# Designing a nanobody against a DUF1987 domain-containing protein

Target, a DUF1987 domain-containing protein from Bacteroidota: MENYSLEASPKTPEIKFDLKQGSLQIKGWSVPENALEFYIPLMDALDKYADIAKPTTKVNIELEYFNTSTSKSIMGVLKKLERIHNGGSEVTVNWHYDKDDEDMLQAMEDYKQVVNIPIQGIVIPDKN

Starting nanobody, numbered sequentially: QVKLQQSGGGLVQPGGSLRLSCAASESFFSLLAMGWYRQAPGNQRELVATITARGTIFYADSVKGRFTISRDNAKNTVYLQMNNLEPGDTAVYYCNLIRKISRFDYSEYWGQGTQVTVSS

Backbone model:
């Protein structure tokens, strides 16, 4: 199974999905014009991974900023991860947010209320 | 509301270098990203480089390896070091700033532009 990888752009995040190791990283900005279309390949990769899910699946969400339509796409990603978790893989989600970024922290808390996989916040130290 | 003060630019021979600066008047806390765009006559404005508050950098393919973006967060200032300039780099360069307004809302601000001319 080929890994899925996408370089970041100013409006779209870097995505690195290593299906053999069971690791997923989404990093950067996500304000695509069409979030549904942008995230379809990741959704497809998650569906394929579900058939061969590793005993553990580690997910790092390092989104610095995202728009409303991405918020819906992130829910879709988390629901597919929940299916993978319920299928036997120990899925953990590390949600990275800047110190004092109350909006990003609140987004994490919102997601924790609607999916049954572990999501934990990782505070990013201040940068100068 | 936000004001951008651009400096640098000018006329340079092919192979030369220039450094552009852009200082924002607003608080560092609300700043999401800064960057540089350019526009040649008759063309659309195109991305050159961006840097986010976290320091994530993006370059257009046409300038990779020749241009370097950097930022001084304490001064809310972004820099563009342009090396090995080519006639195709001739354009008006615009500083861009993205400022967070709310959880899902942001504003873009643009500098007045500065001319960079690479004469052959």
């Amino acid at each position: 199974m080929e890994n899925y990888s996408l370089e970041a752009s100013p409006k779209t995040p870097e995505i690195k999905f290593d299906l053999k190791q069971g690791s997923l990283q989404i990093k950067g900005w996500s304000v695509p014009e069409n979030a549904l279309e942008f995230y379809i390949p990741l959704m497809d990769a998650l569906d394929k991974y579900a058939d061969i899910a590793k005993p553990t699946t580690k997910v790092n969400i390092e989104l610095e900023y995202f728009n409303t339509s991405t918020s819906k796409s992130i829910m879709g990603v988390l629901k597919k991860l929940e299916r993978i978790h319920n299928g036997g893989s120990e899925v953990t989600v590390n949600w990275h947010y800047d110190k004092d970024d109350e909006d990003m922290l609140q987004a994490m808390e919102d997601y924790k209320q609607v999916v049954n996989i572990p999501i934990q916040g990782i505070v990013i130290p201040d940068k100068n | 509301q936000v004001k951008l003060q651009q400096s640098g630019g000018g006329l340079v021979q092919p192979g030369g270098s220039l450094r552009l600066s852009c200082a924002a008047s607003e608080s560092f806390f609300s700043l999401l990203a800064m960057g540089w765009y350019r526009q040649a006559p008759g063309n659309q404005r195109e991305l050159v480089a961006t840097i986010t508050a976290r320091g994530t950098i993006f370059y257009a393919d046409s300038v990779k390896g020749r241009f370097t973006i950097s930022r001084d967060n304490a001064k809310n200032t972004v820099y563009l070091q342009m090396n090995n300039l080519e006639p195709g780099d001739t354009a008006v360069y615009y500083c861009n700033l993205i400022r967070k307004i709310s959880r899902f809302d942001y504003s873009e601000y643009w500098g007045q532009g500065t001319q960079v001319t690479v004469s052959s």

Every structure here is computed, and each binding outcome is a prediction drawn from those models, not a measurement.

## Across the three CDR loops

Problem: Trial 1 introduces Phe28→Ile, Phe58→Ala and Tyr106→Ser into the starting nanobody, the first reference. What happens to predicted binding?

Solution: It decreases, and the variant cannot be placed confidently. In the reference, Phe58 in CDR2 covers target Ala8, Ser9 and Pro10, Tyr106 in CDR3 lies against target Tyr65, and Phe28 in CDR1 makes no consistent contact. Removing the interface rings may cost packing, though their shares cannot be separated.

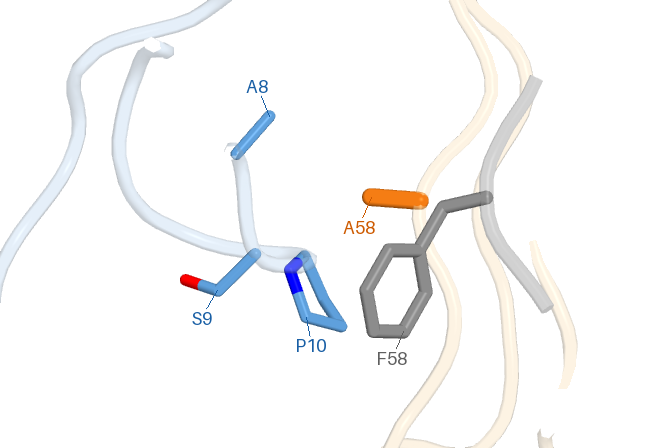
Phe58→Ala beside target Ala8, Ser9 and Pro10, with the old side chain gray, the new one orange and target residues blue. Dashes in these pictures mark polar contacts in a single prediction; a bond that most other predictions lack is treated as absent in the text.

Problem: In trial 2, does the Ala53→Thr, Arg103→His, Tyr106→Trp variant retain less predicted affinity than the reference?

Solution: Yes, far less, and its position is uncertain. The reference's Arg103, in CDR3, lies along target Asp103 and Ala107 and forms a salt bridge with target Asp110, which the shorter, mostly neutral histidine would struggle to keep. Bulkier residues might also disturb Ala53's backbone hydrogen bond to target Glu64 or the fit against target Tyr65.

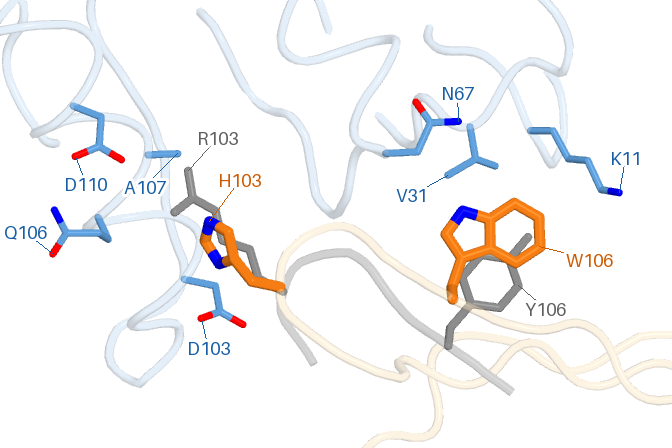
Arg103→His and Tyr106→Trp, with target residues including Asn67, Asp103, Ala107 and Asp110.

Problem: In trial 3, do Phe28→Trp, Thr52→Ile and Arg54→Ser bring about stronger predicted binding?

Solution: No, it weakens sharply, with no reliable pose. In the reference's CDR2, Thr52 hydrogen-bonds to target Glu64, while Arg54 bonds to the backbone of target Glu62 and Leu63, touches target Ile124 and pairs with target Asp98. Isoleucine lacks threonine's hydroxyl and serine lacks arginine's reach, so either could contribute.

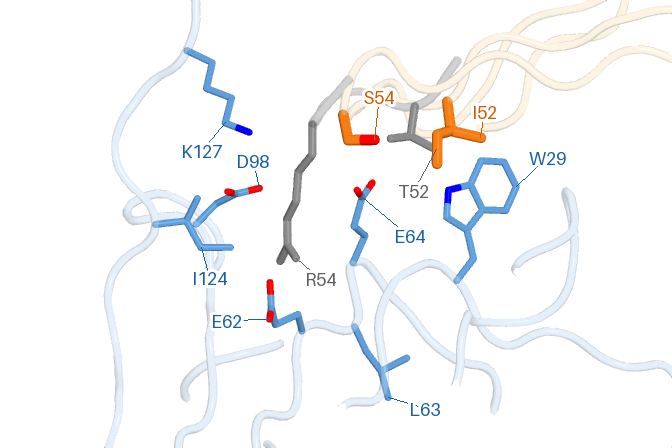
Arg54→Ser and Thr52→Ile near target Trp29, Glu62, Leu63, Glu64, Asp98 and Ile124.

Problem: Would trial 4, with Phe29→Ile, Ala53→Leu and Arg103→Asn, be expected to bind more weakly or more strongly?

Solution: Much more weakly, and the model settles on no trustworthy arrangement. Phe29 in CDR1 only grazes target Asp100 in the reference. Likelier causes are crowding by Leu53 near target Glu64, or Asn103 being too short to replace arginine's packing.

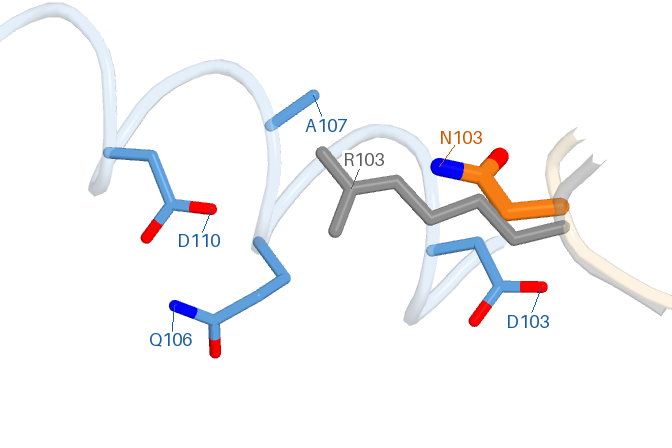
Arg103→Asn beside target Asp103, Gln106, Ala107 and Asp110.

Problem: Trial 5 introduces Phe28→Met, Ala33→Glu and Arg54→Glu. What happens to predicted binding?

Solution: It falls steeply, leaving the pose unresolved. Glu54 would face target Asp98 and Glu64 with a like charge, and Glu33 would put a charge where alanine brushes target Trp29. Repulsion and charge burial are both plausible explanations.

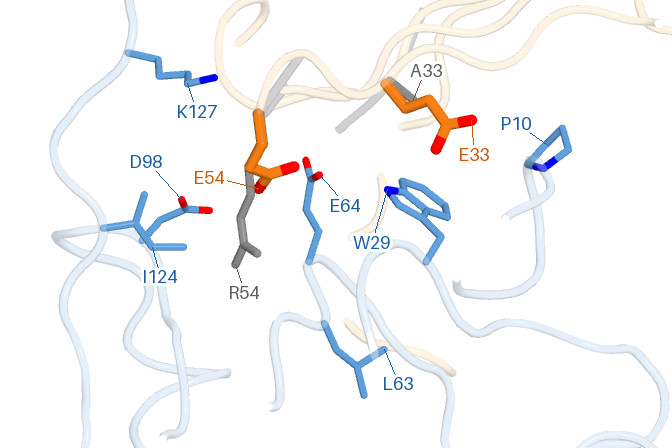
Arg54→Glu and Ala33→Glu, overlaid on the reference pose, near target Trp29, Glu64 and Asp98.

## CDR3 and CDR1

Problem: In trial 6, does the Phe104→Leu variant retain less predicted affinity than the reference?

Solution: Yes, it retains less and has no dependable pose. Phe104 in CDR3 rests on target Phe66, Asn67 and Thr68. Since this substitution stands alone and leucine is also hydrophobic, the ring's size or flat shape probably matters.

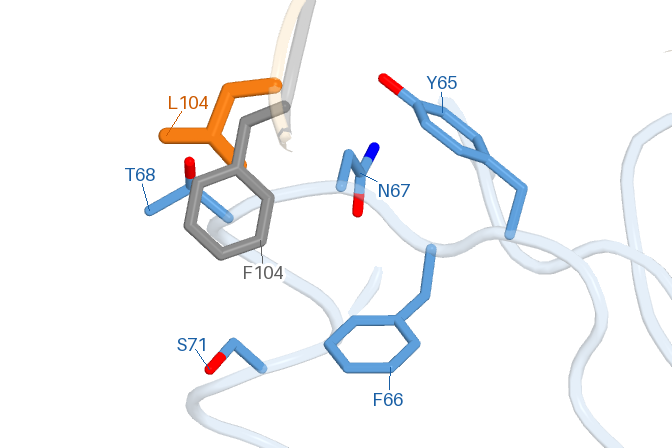
Phe104→Leu beside target Tyr65, Phe66, Asn67, Thr68 and Ser71.

Problem: In trial 7, does Met34→Arg bring about stronger predicted binding?

Solution: Yes, and this variant becomes the reference. Neither side chain at this CDR1 position consistently touches the target, although binder Phe104 now also reaches target Ser71. The effect may be indirect; the contacts do not really explain it.

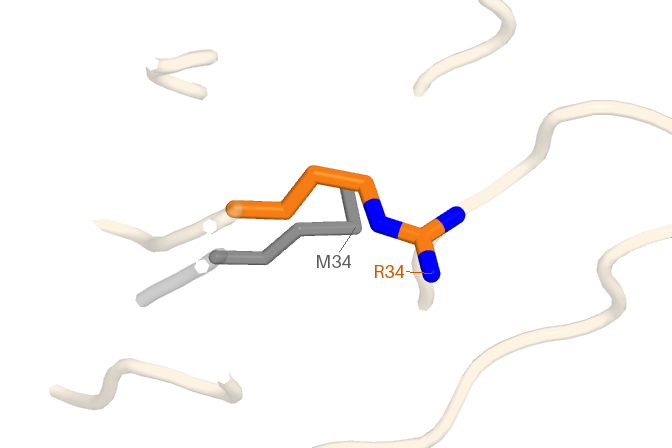
Met34→Arg, with no target residue close enough to be drawn.

Problem: Would trial 8, with Leu32→Arg, Arg103→Pro and Phe104→Ile, be expected to bind more weakly or more strongly?

Solution: Far more weakly, with no convincing placement. In the reference, Leu32 in CDR1 nestles against target Trp29 and Tyr65, where arginine may fit poorly. Proline could distort CDR3, and Ile104 removes the ring that trial 6 favors.

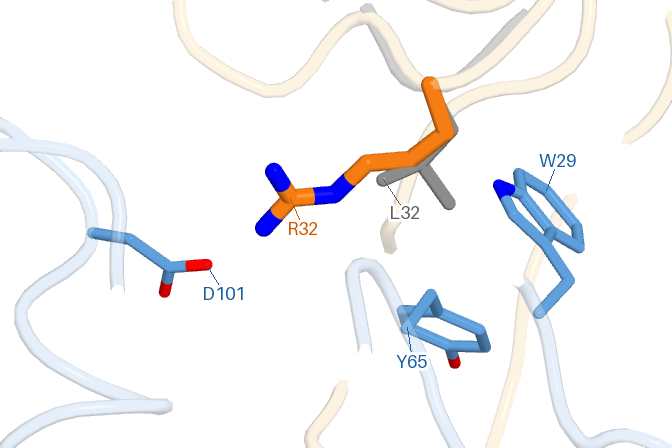
Leu32→Arg, overlaid on the reference pose, near target Trp29, Tyr65 and Asp101.

Problem: Trial 9 introduces Phe29→Arg, Asp105→Glu and Tyr106→Lys. What happens to predicted binding?

Solution: It increases, and all three substitutions carry forward. Lys106 lies against target Trp29 as well as Tyr65, whereas tyrosine met only the latter; lysine's long chain and positive tip can suit aromatic faces. Arg29 just skims target Lys127, and Glu105 lacks aspartate's backbone hydrogen bond to target Tyr65 in this model. Binder Lys100 and Arg103 gain contacts with target Asp103. No single substitution can be credited.

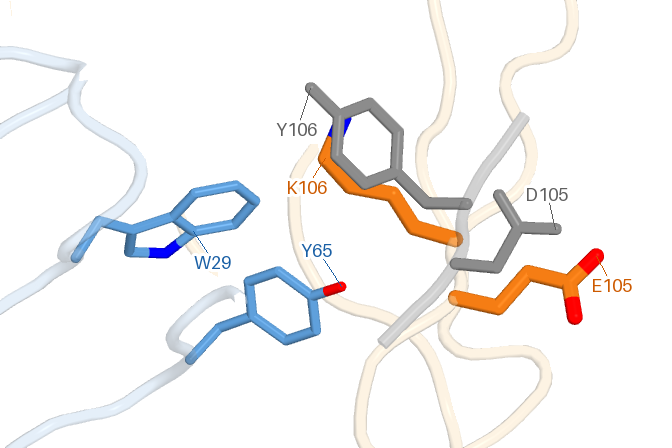
Tyr106→Lys and Asp105→Glu beside target Trp29 and Tyr65.

## CDR2 and the middle of CDR3

Problem: In trial 10, does the Arg29→Lys, Thr52→Leu, Phe58→Glu variant retain less predicted affinity than the reference?

Solution: Yes, much less. Leu52 touches target Gly28, Trp29 and Glu64 but gives up threonine's hydrogen bond to Glu64. Glu58 still meets target Ser9 and Pro10 but loses Ala8, and Lys29 remains marginal. The added packing apparently cannot offset the losses.

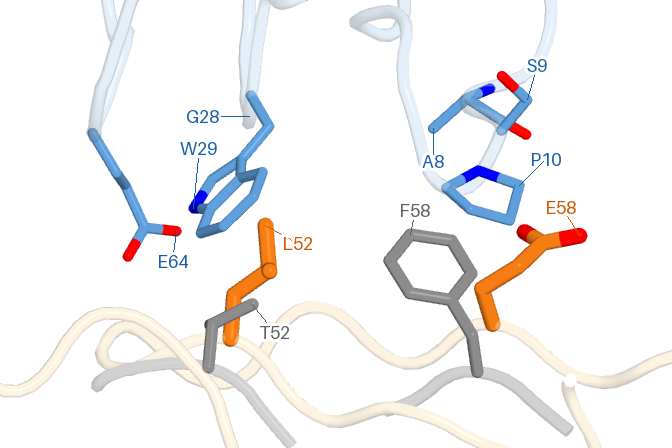
Phe58→Glu and Thr52→Leu near target Ala8, Ser9, Pro10, Gly28, Trp29 and Glu64.

Problem: In trial 11, do Leu31→Val, Arg54→Trp and Arg103→Met bring about stronger predicted binding?

Solution: Yes, and the new reference keeps all three. Trp54 spreads across target Glu62, Leu63, Glu64, His96, Tyr97, Asp98 and Ile124, replacing arginine's salt bridge to Asp98 with a hydrogen bond. Met103 leaves target Asp110 and settles against target Phe66 and Met104. Both trade charge for nonpolar contact, which may suit these sites. Position 31 stays off the interface, while framework Asn73 gains a hydrogen bond to the backbone of target Lys127.

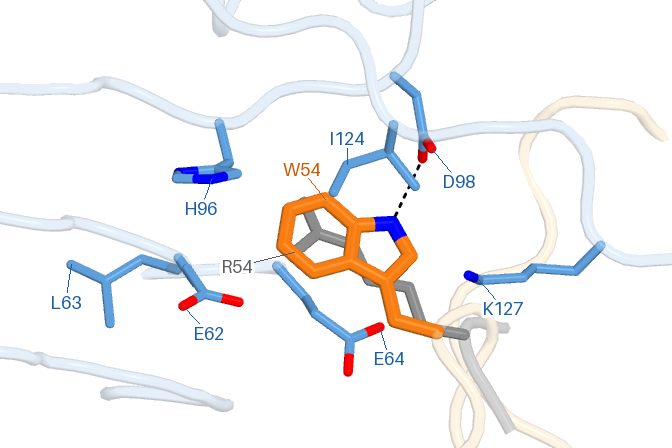
Arg54→Trp among target Glu62, Leu63, Glu64, His96, Asp98, Ile124 and Lys127.

Problem: Would trial 12, with Met103→Arg alone, be expected to bind more weakly or more strongly?

Solution: More weakly. Arginine regains its salt bridge with target Asp110 and its contacts with target Gln106 and Ala107, but abandons target Phe66 and Met104. This reversal isolates methionine's advantage, suggesting that hydrophobic packing here is worth more than the ion pair.

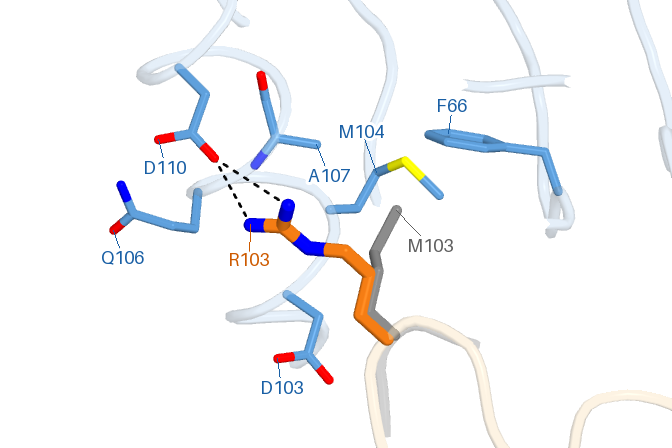
Met103→Arg near target Phe66, Asp103, Met104, Gln106, Ala107 and Asp110.

## Around target Pro10, Trp29 and Tyr65

Problem: Trial 13 introduces Arg29→Leu, Thr52→Val and Phe58→Leu. What happens to predicted binding?

Solution: It drops substantially. In the current reference, Arg29 forms a salt bridge with target Asp100, which leucine loses. Val52 resembles threonine in shape but cannot make its hydrogen bond to target Glu64, and Leu58 misses target Ala8. Each loss may play a part.

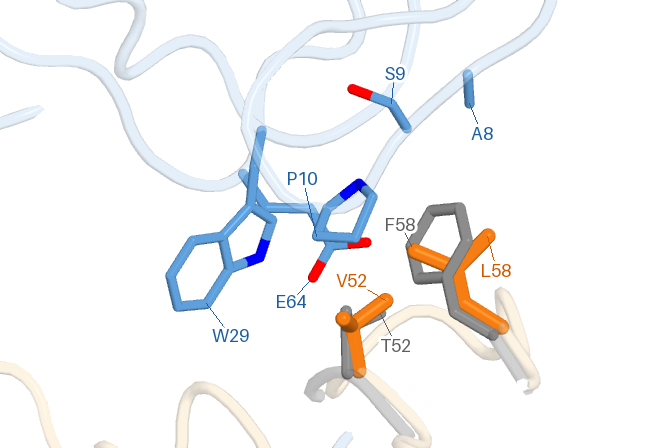
Phe58→Leu and Thr52→Val near target Ala8, Ser9, Pro10, Trp29 and Glu64.

Problem: In trial 14, does the Phe58→Glu, Ser102→Thr, Glu105→Asp variant retain less predicted affinity than the reference?

Solution: Yes, considerably less. Glu58 keeps only target Pro10 from phenylalanine's patch, and position 102 stays peripheral. Asp105 loses the backbone hydrogen bond that the reference's Glu105 now makes to target Tyr65. Aspartate made that bond in the starting design, so the missing ring seems the likelier cause, though it is not isolated.

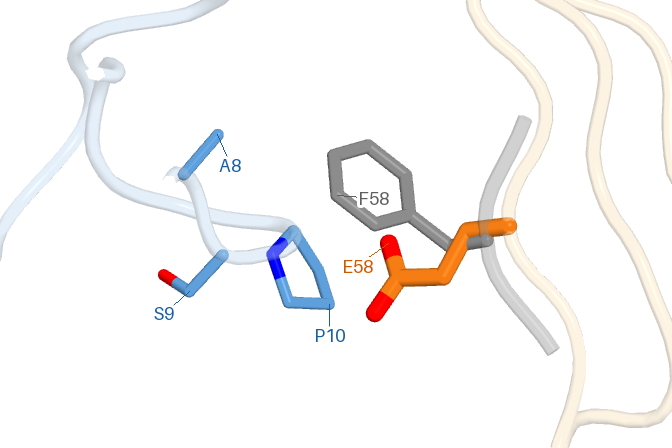
Phe58→Glu beside target Ala8, Ser9 and Pro10.

Problem: In trial 15, do Arg29→His, Ile98→Leu and Lys100→Gly bring about stronger predicted binding?

Solution: No, it weakens greatly. Leu98 preserves the contact with target Trp29, but His29 loses the salt bridge to target Asp100. Gly100 forfeits lysine's salt bridge to target Asp101 and its packing against target Tyr65. Binder Trp54 also slips away from target His96 and Tyr97. Removing positive charge beside this acidic loop probably contributes.

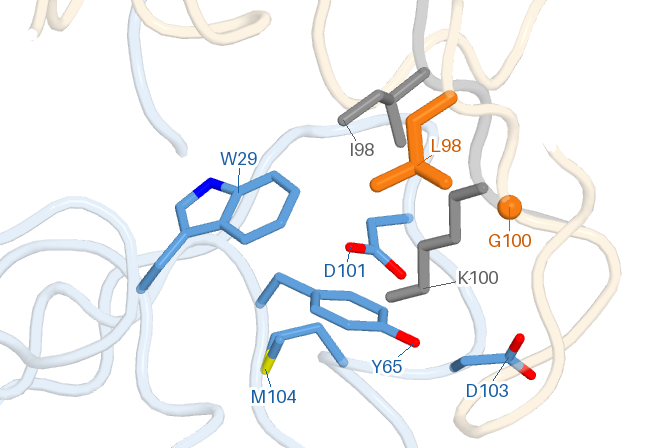
Lys100→Gly and Ile98→Leu near target Trp29, Tyr65, Asp101, Asp103 and Met104.

## The whole interface

The best design comes from trial 11 and carries Phe29→Arg, Leu31→Val, Met34→Arg, Arg54→Trp, Arg103→Met, Asp105→Glu and Tyr106→Lys. It is predicted to bind far better than the starting nanobody, with a confidently modelled interface.

Final sequence: QVKLQQSGGGLVQPGGSLRLSCAASESFRSVLARGWYRQAPGNQRELVATITAWGTIFYADSVKGRFTISRDNAKNTVYLQMNNLEPGDTAVYYCNLIRKISMFEKSEYWGQGTQVTVSS

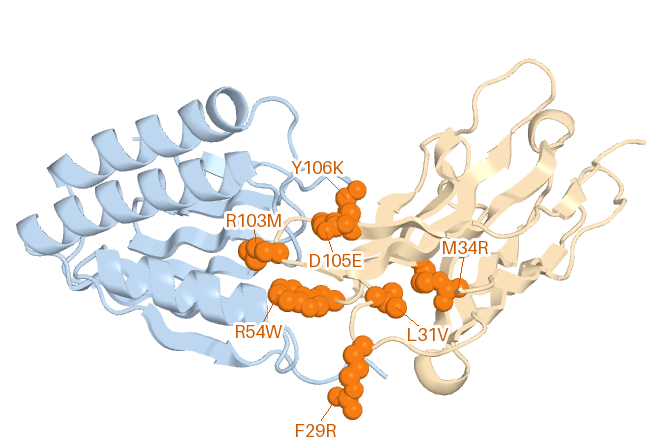
The whole final complex, with the target pale blue, the binder pale orange and side chains that differ from the start as orange spheres.

The predictions favor large side chains at several binder positions: Trp54 across target Glu62 to Glu64 and His96 to Asp98, Phe58 over target Ala8 to Pro10, Met103 against target Phe66 and Met104, and Phe104 along target Phe66 to Thr68. Between them, binder Leu32, Ala33, Ile98 and Lys106 surround target Trp29, with Leu32 and Lys106 also meeting Tyr65.

The favored polar contacts are binder Thr52's hydrogen bond to target Glu64 and the salt bridges from binder Arg29 and Lys100 to target Asp100 and Asp101. Binder Arg34 helps without steady contact.

The models discourage small or acidic residues at binder positions 54 and 58, losing the hydroxyl at 52 or the ring at 104, and removing the positive charges at 29 and 100. Only the preferences at 34, 103 and 104 come from single substitutions; the rest are inferred from combined changes and modelled contacts.